The starting design is a 74-residue minibinder, and modelling finds no settled way for it to sit on its target, a DUF6438 domain-containing protein from Oceanobacillus halotolerans. However plausible they seem, all structures and binding effects here are computed, not measured.

Target sequence: MFIELFISRTPCYGECPVYDVVVNNKGDVQWQGHEFVYHVGEAEWKVSKNKINDIERLLEAFDYRSFTYPEPDMFATDLPSCITKVVFDDGFVKEVNHDLGDDQSFYNNGKDSLHNLEKFENKLEQILGLQKVIKNG

Starting binder sequence: VFPYYRSPEQLMRQFMRFARRLARRNGIEIDDEFRREAERVISRAIREYAHLSYLERKREIKKAVEEFIRRYAQ

Backbone model:
């Protein structure tokens, strides 16, 4: 069971959304929009218990606790990262720093764990209602 | 609140991963000595370039790591 979940998108060379988000297992969401987002600055809202249960199912289905970041050949400093961090109720803390340059440069043969990581990150944003603060509407 | 992506701890983890990647590519053994030296180089670069924008800071840290690997491989 998670206690607290963090998701962030970092700057790129261009107009990438930049933000930090924290959600706890009570559904309290704290947003900080930095650049290239509809809502620049702070915002807070609450997501339902059903949404928190969706996050728990997502963490389990993706197997976040055991996810091992693959070792791609390239590192591009001009592309953004998506960073997630989860604090679990047993004291285990895990962070996954997804360098999005890795996704574009290195696909494993039928192994799409970076692709699945991207789907996981996008689904987190959807559950948390981030579309409204990232994009207008 | 301070943006998380600027944290020294986050940058250290990111560039240690990069350093290990380069070491493997150059046939360098990743032992405790390598890790200590890489951490020293990256830690110094993180502090030295703290005044730059996030992207420029990453570029300078990347250069420092690349130089370290070249010297370490010789």
């Amino acid at each position: 069971m998670f206690i607290e979940l963090f998701i962030s998108r970092t700057p790129c060379y261009g107009e990438c959304p930049v933000y930090d988000v924290v959600v706890n297992n009570k559904g309290d969401v704290q947003w900080q929009g930095h650049e290239f987002v509809y809502h620049v600055g702070e915002a807070e809202w609450k997501v339902s218990k059903n949404k928190i249960n969706d996050i728990e199912r997502l963490l389990e289905a993706f197997d976040y606790r055991s996810f091992t970041y693959p070792e791609p050949d390239m590192f591009a400093t001009d592309l953004p990262s998506c960073i997630t961090k989860v604090v679990f109720d047993d004291g285990f803390v895990k962070e996954v720093n997804h360098d999005l340059g890795d996704d574009q440069s290195f696909y494993n043969n039928g192994k799409d764990s970076l692709h699945n990581l991207e789907k996981f990150e996008n689904k987190l944003e959807q559950i948390l209602g981030l579309q409204k603060v990232i994009k207008n509407g | 609140v301070f943006p998380y992506y600027r944290s020294p701890e986050q940058l250290m983890r990111q560039f240690m991963r990069f350093a290990r990647r380069l070491a493997r590519r150059n046939g360098i053994e990743i032992d405790d000595e390598f890790r200590r030296e890489a951490e020293r180089v990256i830690s110094r670069a993180i502090r030295e370039y703290a005044h730059l924008s996030y992207l420029e800071r990453k570029r300078e840290i990347k250069k420092a790591v690349e130089e370290f690997i070249r010297r370490y491989a010789q």

Each candidate makes substitutions in the current lead, the best binder so far, which at first is the starting design.

## Candidate 1

F15Y adds a hydroxyl to a ring in binder helix 1, and R17S trims a nearby arginine to serine. With no reliable pose, the original contacts are unknown. Is the predicted effect on affinity positive, negative, or null?

Result: Negative. The binder's placement stays uncertain, and neither substitution can be blamed alone.

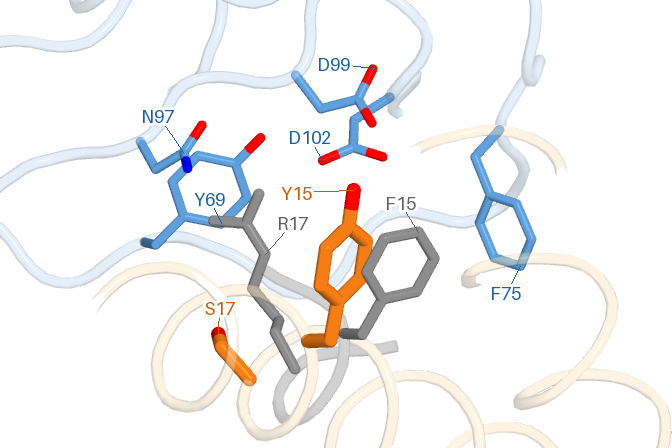
F15Y and R17S, with old side chains in gray, new ones in orange, and target Tyr69, Phe75, Asn97, Asp99 and Asp102 in blue. These views use one predicted model apiece and draw its polar contacts as dashes; only those that persist from model to model count as bonds in the text.

## Candidate 2

Y5H puts a smaller ring in a binder loop, and L55I shifts a side-chain branch in helix 3. Is the pair expected to increase affinity?

Result: No; a decrease is expected. No dependable pose emerges to explain it.

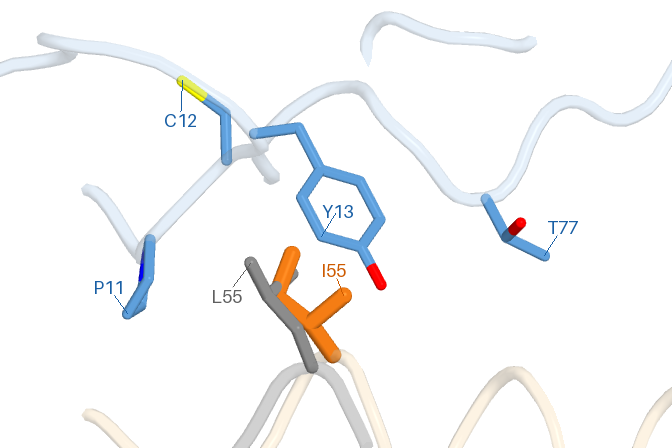
L55I with target Pro11, Cys12, Tyr13 and Thr77.

## Candidate 3

L55F swaps the same helix 3 leucine for a larger, aromatic residue. If built, would this variant beat the current lead at binding?

Result: Probably not; it is predicted to fall short. The added hydrophobic bulk leaves the binding mode unresolved.

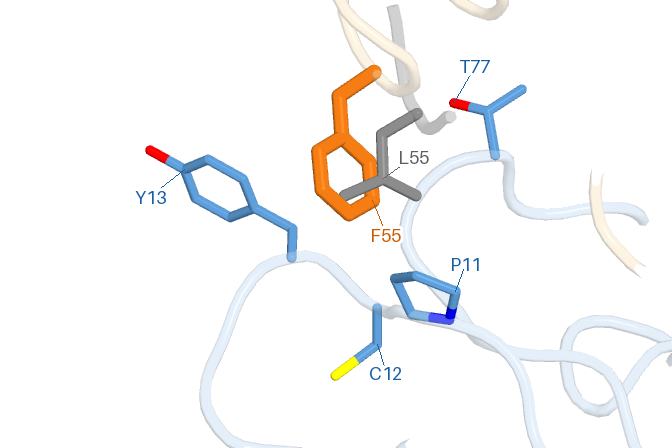
L55F with target Pro11, Cys12, Tyr13 and Thr77.

## Candidate 4

F18R replaces a helix 1 ring with a positive charge, while K58R keeps a helix 3 charge but reshapes it. Frankly, is this bad news for binding?

Result: Yes, predicted binding suffers. F18R is the greater chemical change, but the two effects cannot be separated and the pose remains doubtful.

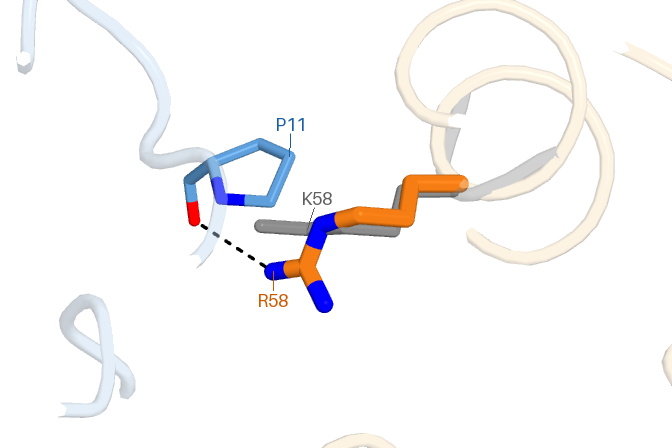
K58R with target Pro11, the old binder laid onto the new pose.

## Candidate 5

K58L exchanges that helix 3 lysine for an uncharged leucine. Is it expected to enhance or reduce affinity?

Result: It is expected to reduce it. This suggests that the lysine's amine is useful, though there are no trustworthy contacts to show how.

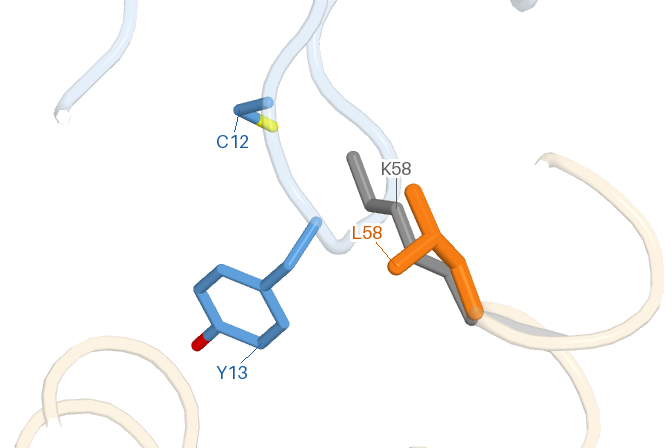
K58L with target Cys12 and Tyr13, the old binder laid onto the new pose.

## Candidate 6

Y54L removes an aromatic ring and its hydroxyl from helix 3. Is the computed effect on affinity positive, negative, or null?

Result: Negative. The binder still has no clear seat on the target, so the cause is unknown.

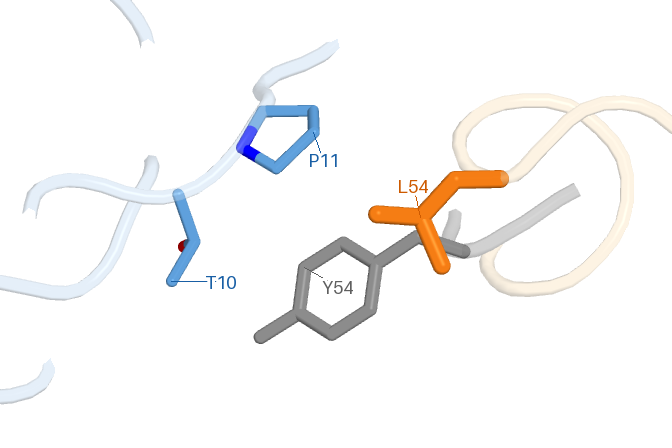
Y54L with target Thr10 and Pro11.

## Candidate 7

V1S makes the binder's first residue small and polar, and comes with K58L in helix 3. Is affinity expected to increase?

Result: No; a decrease is expected. The pose stays uncertain, and the outcome matches that of K58L alone.

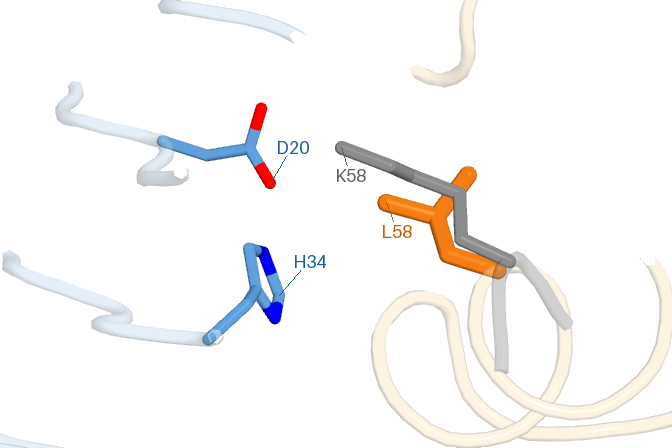
K58L with target Asp20 and His34, the old binder overlaid on the new pose.

## Candidate 8

V1R adds a positive side chain to the opening loop, while K58Q removes one from helix 3. Would this variant outbind the current lead?

Result: Probably not; modelled binding is weaker. Net charge is unchanged, and no firm pose accounts for the loss.

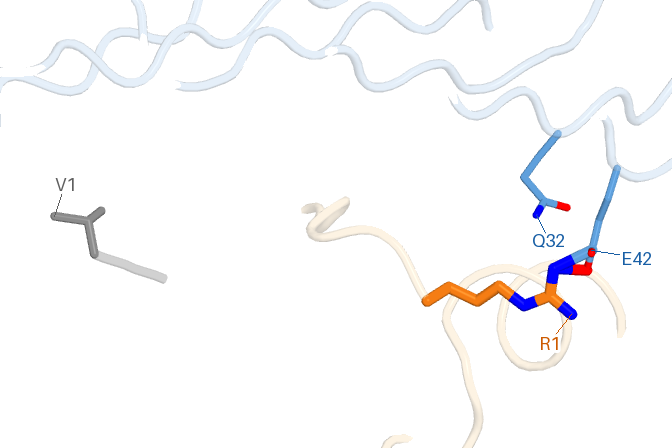
V1R with target Gln32 and Glu42, the old binder overlaid on the new pose.

## Candidate 9

Q14L turns a polar helix 1 glutamine, whose partners are unknown, into a hydrophobic leucine. Is that bad news for binding?

Result: Yes, predicted binding drops. The placement remains too uncertain to say why.

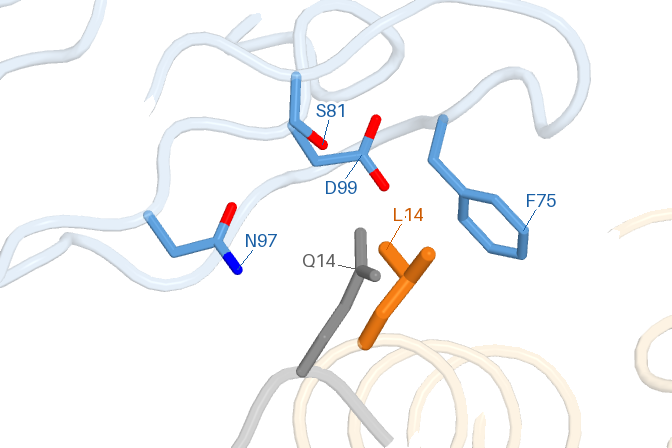
Q14L with target Phe75, Ser81, Asn97 and Asp99.

## Candidate 10

Q14K gives the same helix 1 position a long, positively charged side chain. Is it expected to enhance or reduce affinity?

Result: It is expected to enhance it. The binder now takes a defined pose, with its Lys14 forming a hydrogen bond to target Ser81 and a salt bridge with target Asp99. Neither glutamine nor leucine can supply that charge pair, which probably anchors the helix. Q14K is carried forward.

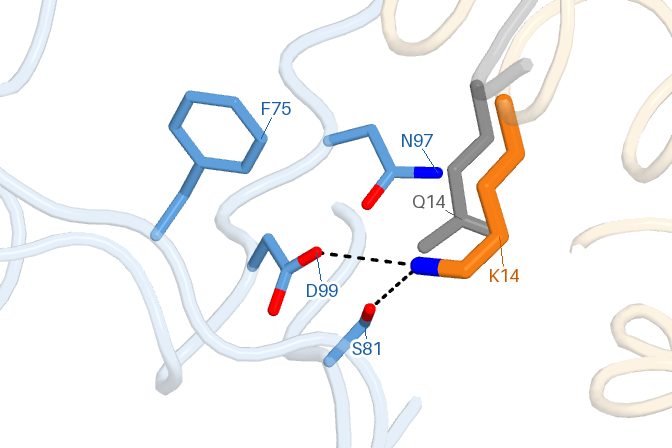
Q14K with target Phe75, Ser81, Asn97 and Asp99.

## Candidate 11

R59N and K62R both alter helix 3, where binder Arg59 hydrogen-bonds to target Tyr13 and binder Lys62 to target Thr77. Is the predicted effect on affinity positive, negative, or null?

Result: Positive, and large. Binder Asn59 only grazes target Tyr13, binder Arg62 rests against target Thr77, and binder Tyr54 gains packing on target Thr10. A better seating of the helix may outweigh the lost hydrogen bonds, though neither substitution can claim the credit alone. Both join the current lead.

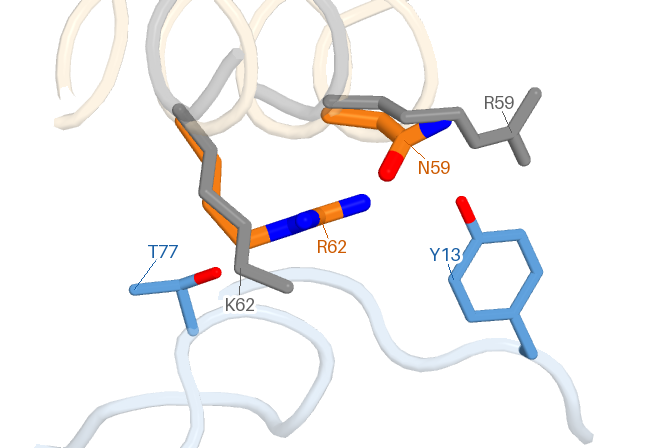
R59N and K62R with target Tyr13 and Thr77.

## Candidate 12

Y5D puts aspartate in place of the loop tyrosine that lies against target Thr10, Pro11 and Val18. Is it expected to increase affinity?

Result: No; a large decrease is expected, and the pose becomes unreliable. A short, charged side chain is probably a poor cover for this largely nonpolar patch.

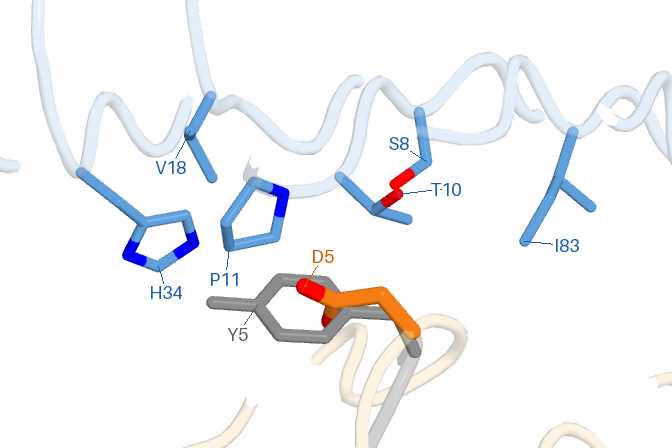
Y5D with target residues including Thr10, Pro11 and Val18.

## Candidate 13

N59F places a ring in helix 3 where asparagine just brushes target Tyr13. If built, would it beat the current lead?

Result: Probably not; predicted binding falls far short. Binder Phe59 finds no lasting partner, and binder Tyr54 loses its packing on target Thr10. That packing is also absent with arginine here, so a bulky residue may disturb how the helix sits.

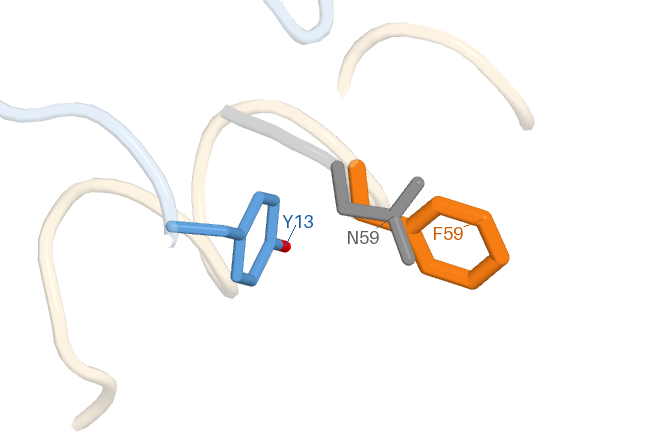
N59F with target Tyr13.

## Candidate 14

E56L replaces a helix 3 glutamate, in marginal contact with target Tyr13, with leucine. Plainly put, is this bad news for binding?

Result: Yes, computed binding suffers. The leucine makes no consistent contact, and binder Tyr54 again comes away from target Thr10, suggesting an indirect cost.

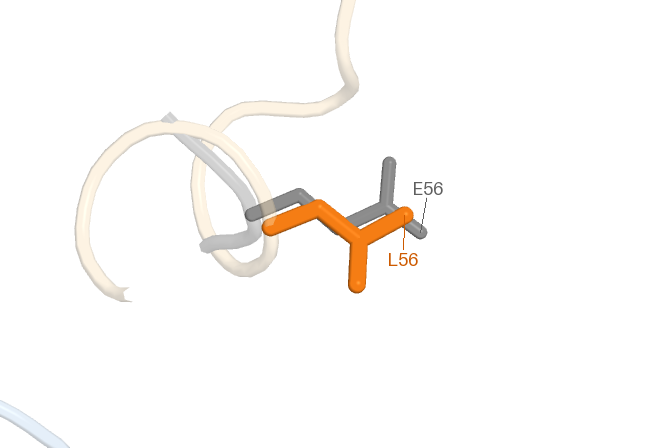
E56L, with no target residue close enough to draw.

## Candidate 15

R21Q shortens and neutralizes a helix 1 arginine that lies against target Pro72 and Phe75 and forms a salt bridge with target Asp102. Is it expected to enhance or reduce affinity?

Result: It is expected to reduce it sharply. The glutamine keeps only target Phe75. Binder Arg17 picks up target Asp102 but loses its hydrogen bond to the backbone of target Asn97. The bonds from binder Lys14 to target Ser81 and from binder Arg25 to the backbone of target Pro72 also go. Binder Arg21 thus appears to support a wider polar network.

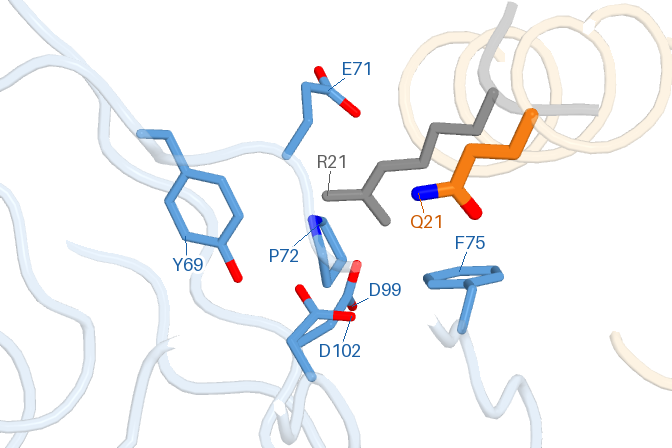
R21Q with target residues including Pro72, Phe75 and Asp102.

## Candidate 16

F18L removes a helix 1 ring that presses on target Phe75 and Thr77. L55D puts a charge in helix 3 where leucine nestles against target Pro11, Cys12 and Tyr13. Is the modelled effect on affinity positive, negative, or null?

Result: Strongly negative, and the binder loses its defined placement. Burying an aspartate is usually costly, and leucine offers less surface than phenylalanine, so either or both could be responsible.

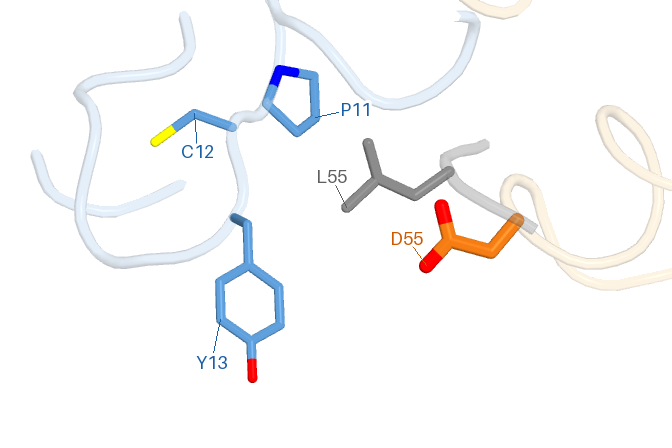
L55D with target Pro11, Cys12 and Tyr13.

## Candidate 17

K58Q, now on its own, replaces the helix 3 lysine that hydrogen-bonds to the backbone of target Thr77 and Leu79. Is affinity expected to increase?

Result: No; a large decrease is expected. The glutamine scarcely reaches target Thr77, and binder Arg25 loses its bond to the backbone of target Pro72. Lysine's reach and compact charged tip probably suit the loop's carbonyl oxygens, consistent with the earlier losses whenever it is replaced.

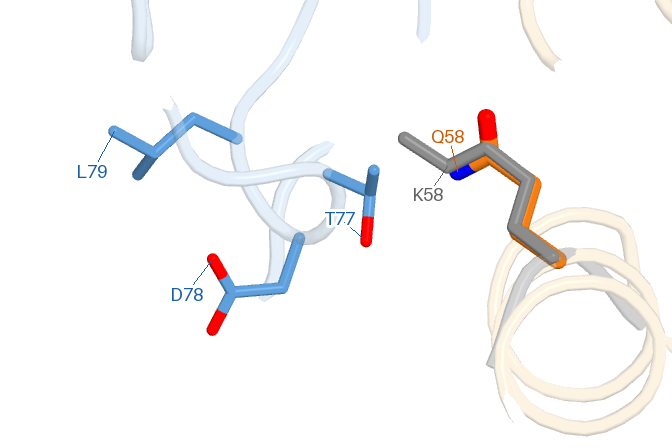
K58Q with target Thr77, Asp78 and Leu79.

## Candidate 18

V1N changes a loop residue with no stable target contact. R21Y puts a ring in helix 1 where arginine meets target Pro72, Phe75 and Asp102. Would this variant outbind the current lead?

Result: Probably not; it is predicted to fall far short, with no credible pose. Tyrosine cannot form the salt bridge, which fits the R21Q outcome, although V1N may contribute.

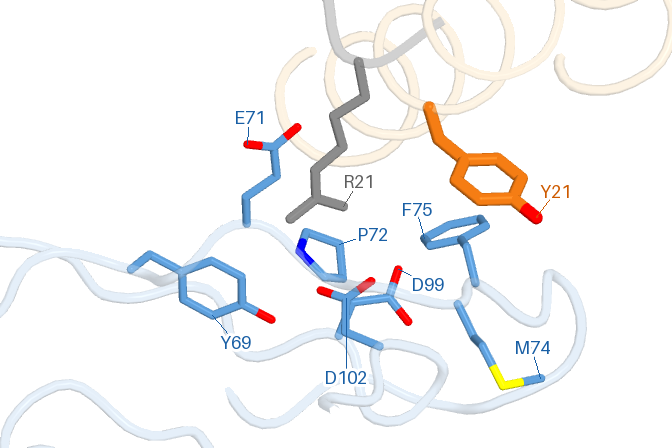
R21Y with target residues including Pro72, Phe75 and Asp102.

## Candidate 19

Q10F puts phenylalanine in helix 1 where glutamine leans on target Ile83. Frankly, is this bad news for binding?

Result: No, good news: predicted binding rises greatly. The ring packs against both Ile83 and Asn97 on the target's strands, probably covering that surface better than a flexible amide does. The gain comes even though binder Phe15 loses its packing on target Thr77. Q10F is carried forward.

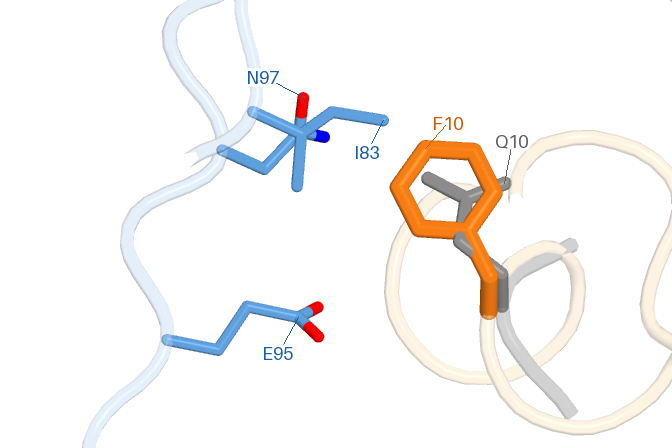
Q10F with target Ile83, Glu95 and Asn97.

## Which design comes out ahead?

Candidate 19, carrying Q10F, Q14K, R59N and K62R, is the best overall. It has a confidently modelled interface and is predicted to bind far better than the starting design.

Final binder sequence: VFPYYRSPEFLMRKFMRFARRLARRNGIEIDDEFRREAERVISRAIREYAHLSYLERKNEIRKAVEEFIRRYAQ

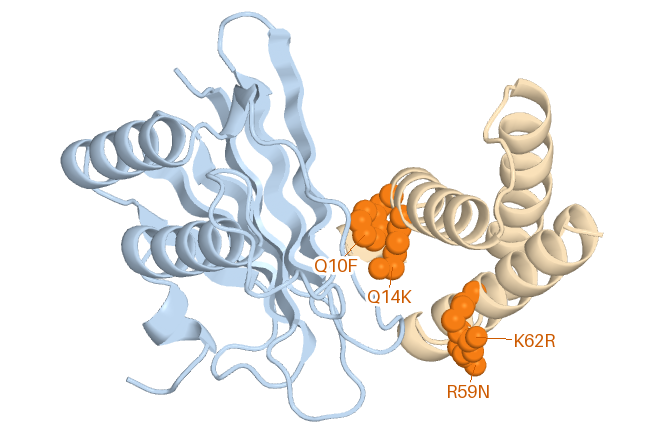
The final complex, with the target in pale blue, the binder in pale orange, and side chains that differ from the start as orange spheres.

## What does this target want from a binder?

Along helix 1, the predictions favor long, positive side chains facing the target's acids: binder Lys14 at target Asp99, and binder Arg21 at target Asp102. Binder Arg13, Arg17 and Arg24 add salt bridges to target Glu95, Asp99 and Glu71 respectively, though none is tested alone.

They also favor rings over exposed packing surfaces, most clearly binder Phe10 on target Ile83 and Asn97, and binder Tyr5 on target Thr10, Pro11 and Val18. In the model, binder Tyr4 likewise covers target Phe6 and Ile83, while binder Phe18 and Leu22 meet target Phe75.

On helix 3, they favor binder Tyr54 and Leu55 around target Pro11, and binder Lys58 reaching the backbone of target Thr77 and Leu79. The binder's small Asn59 and long Arg62 are supported as a pair.

The predictions argue against neutralizing binder Lys58 or Arg21, putting aspartate on the patch around target Pro11, and adding hydrophobic side chains at binder positions 56 and 59, where they find nothing steady to rest on.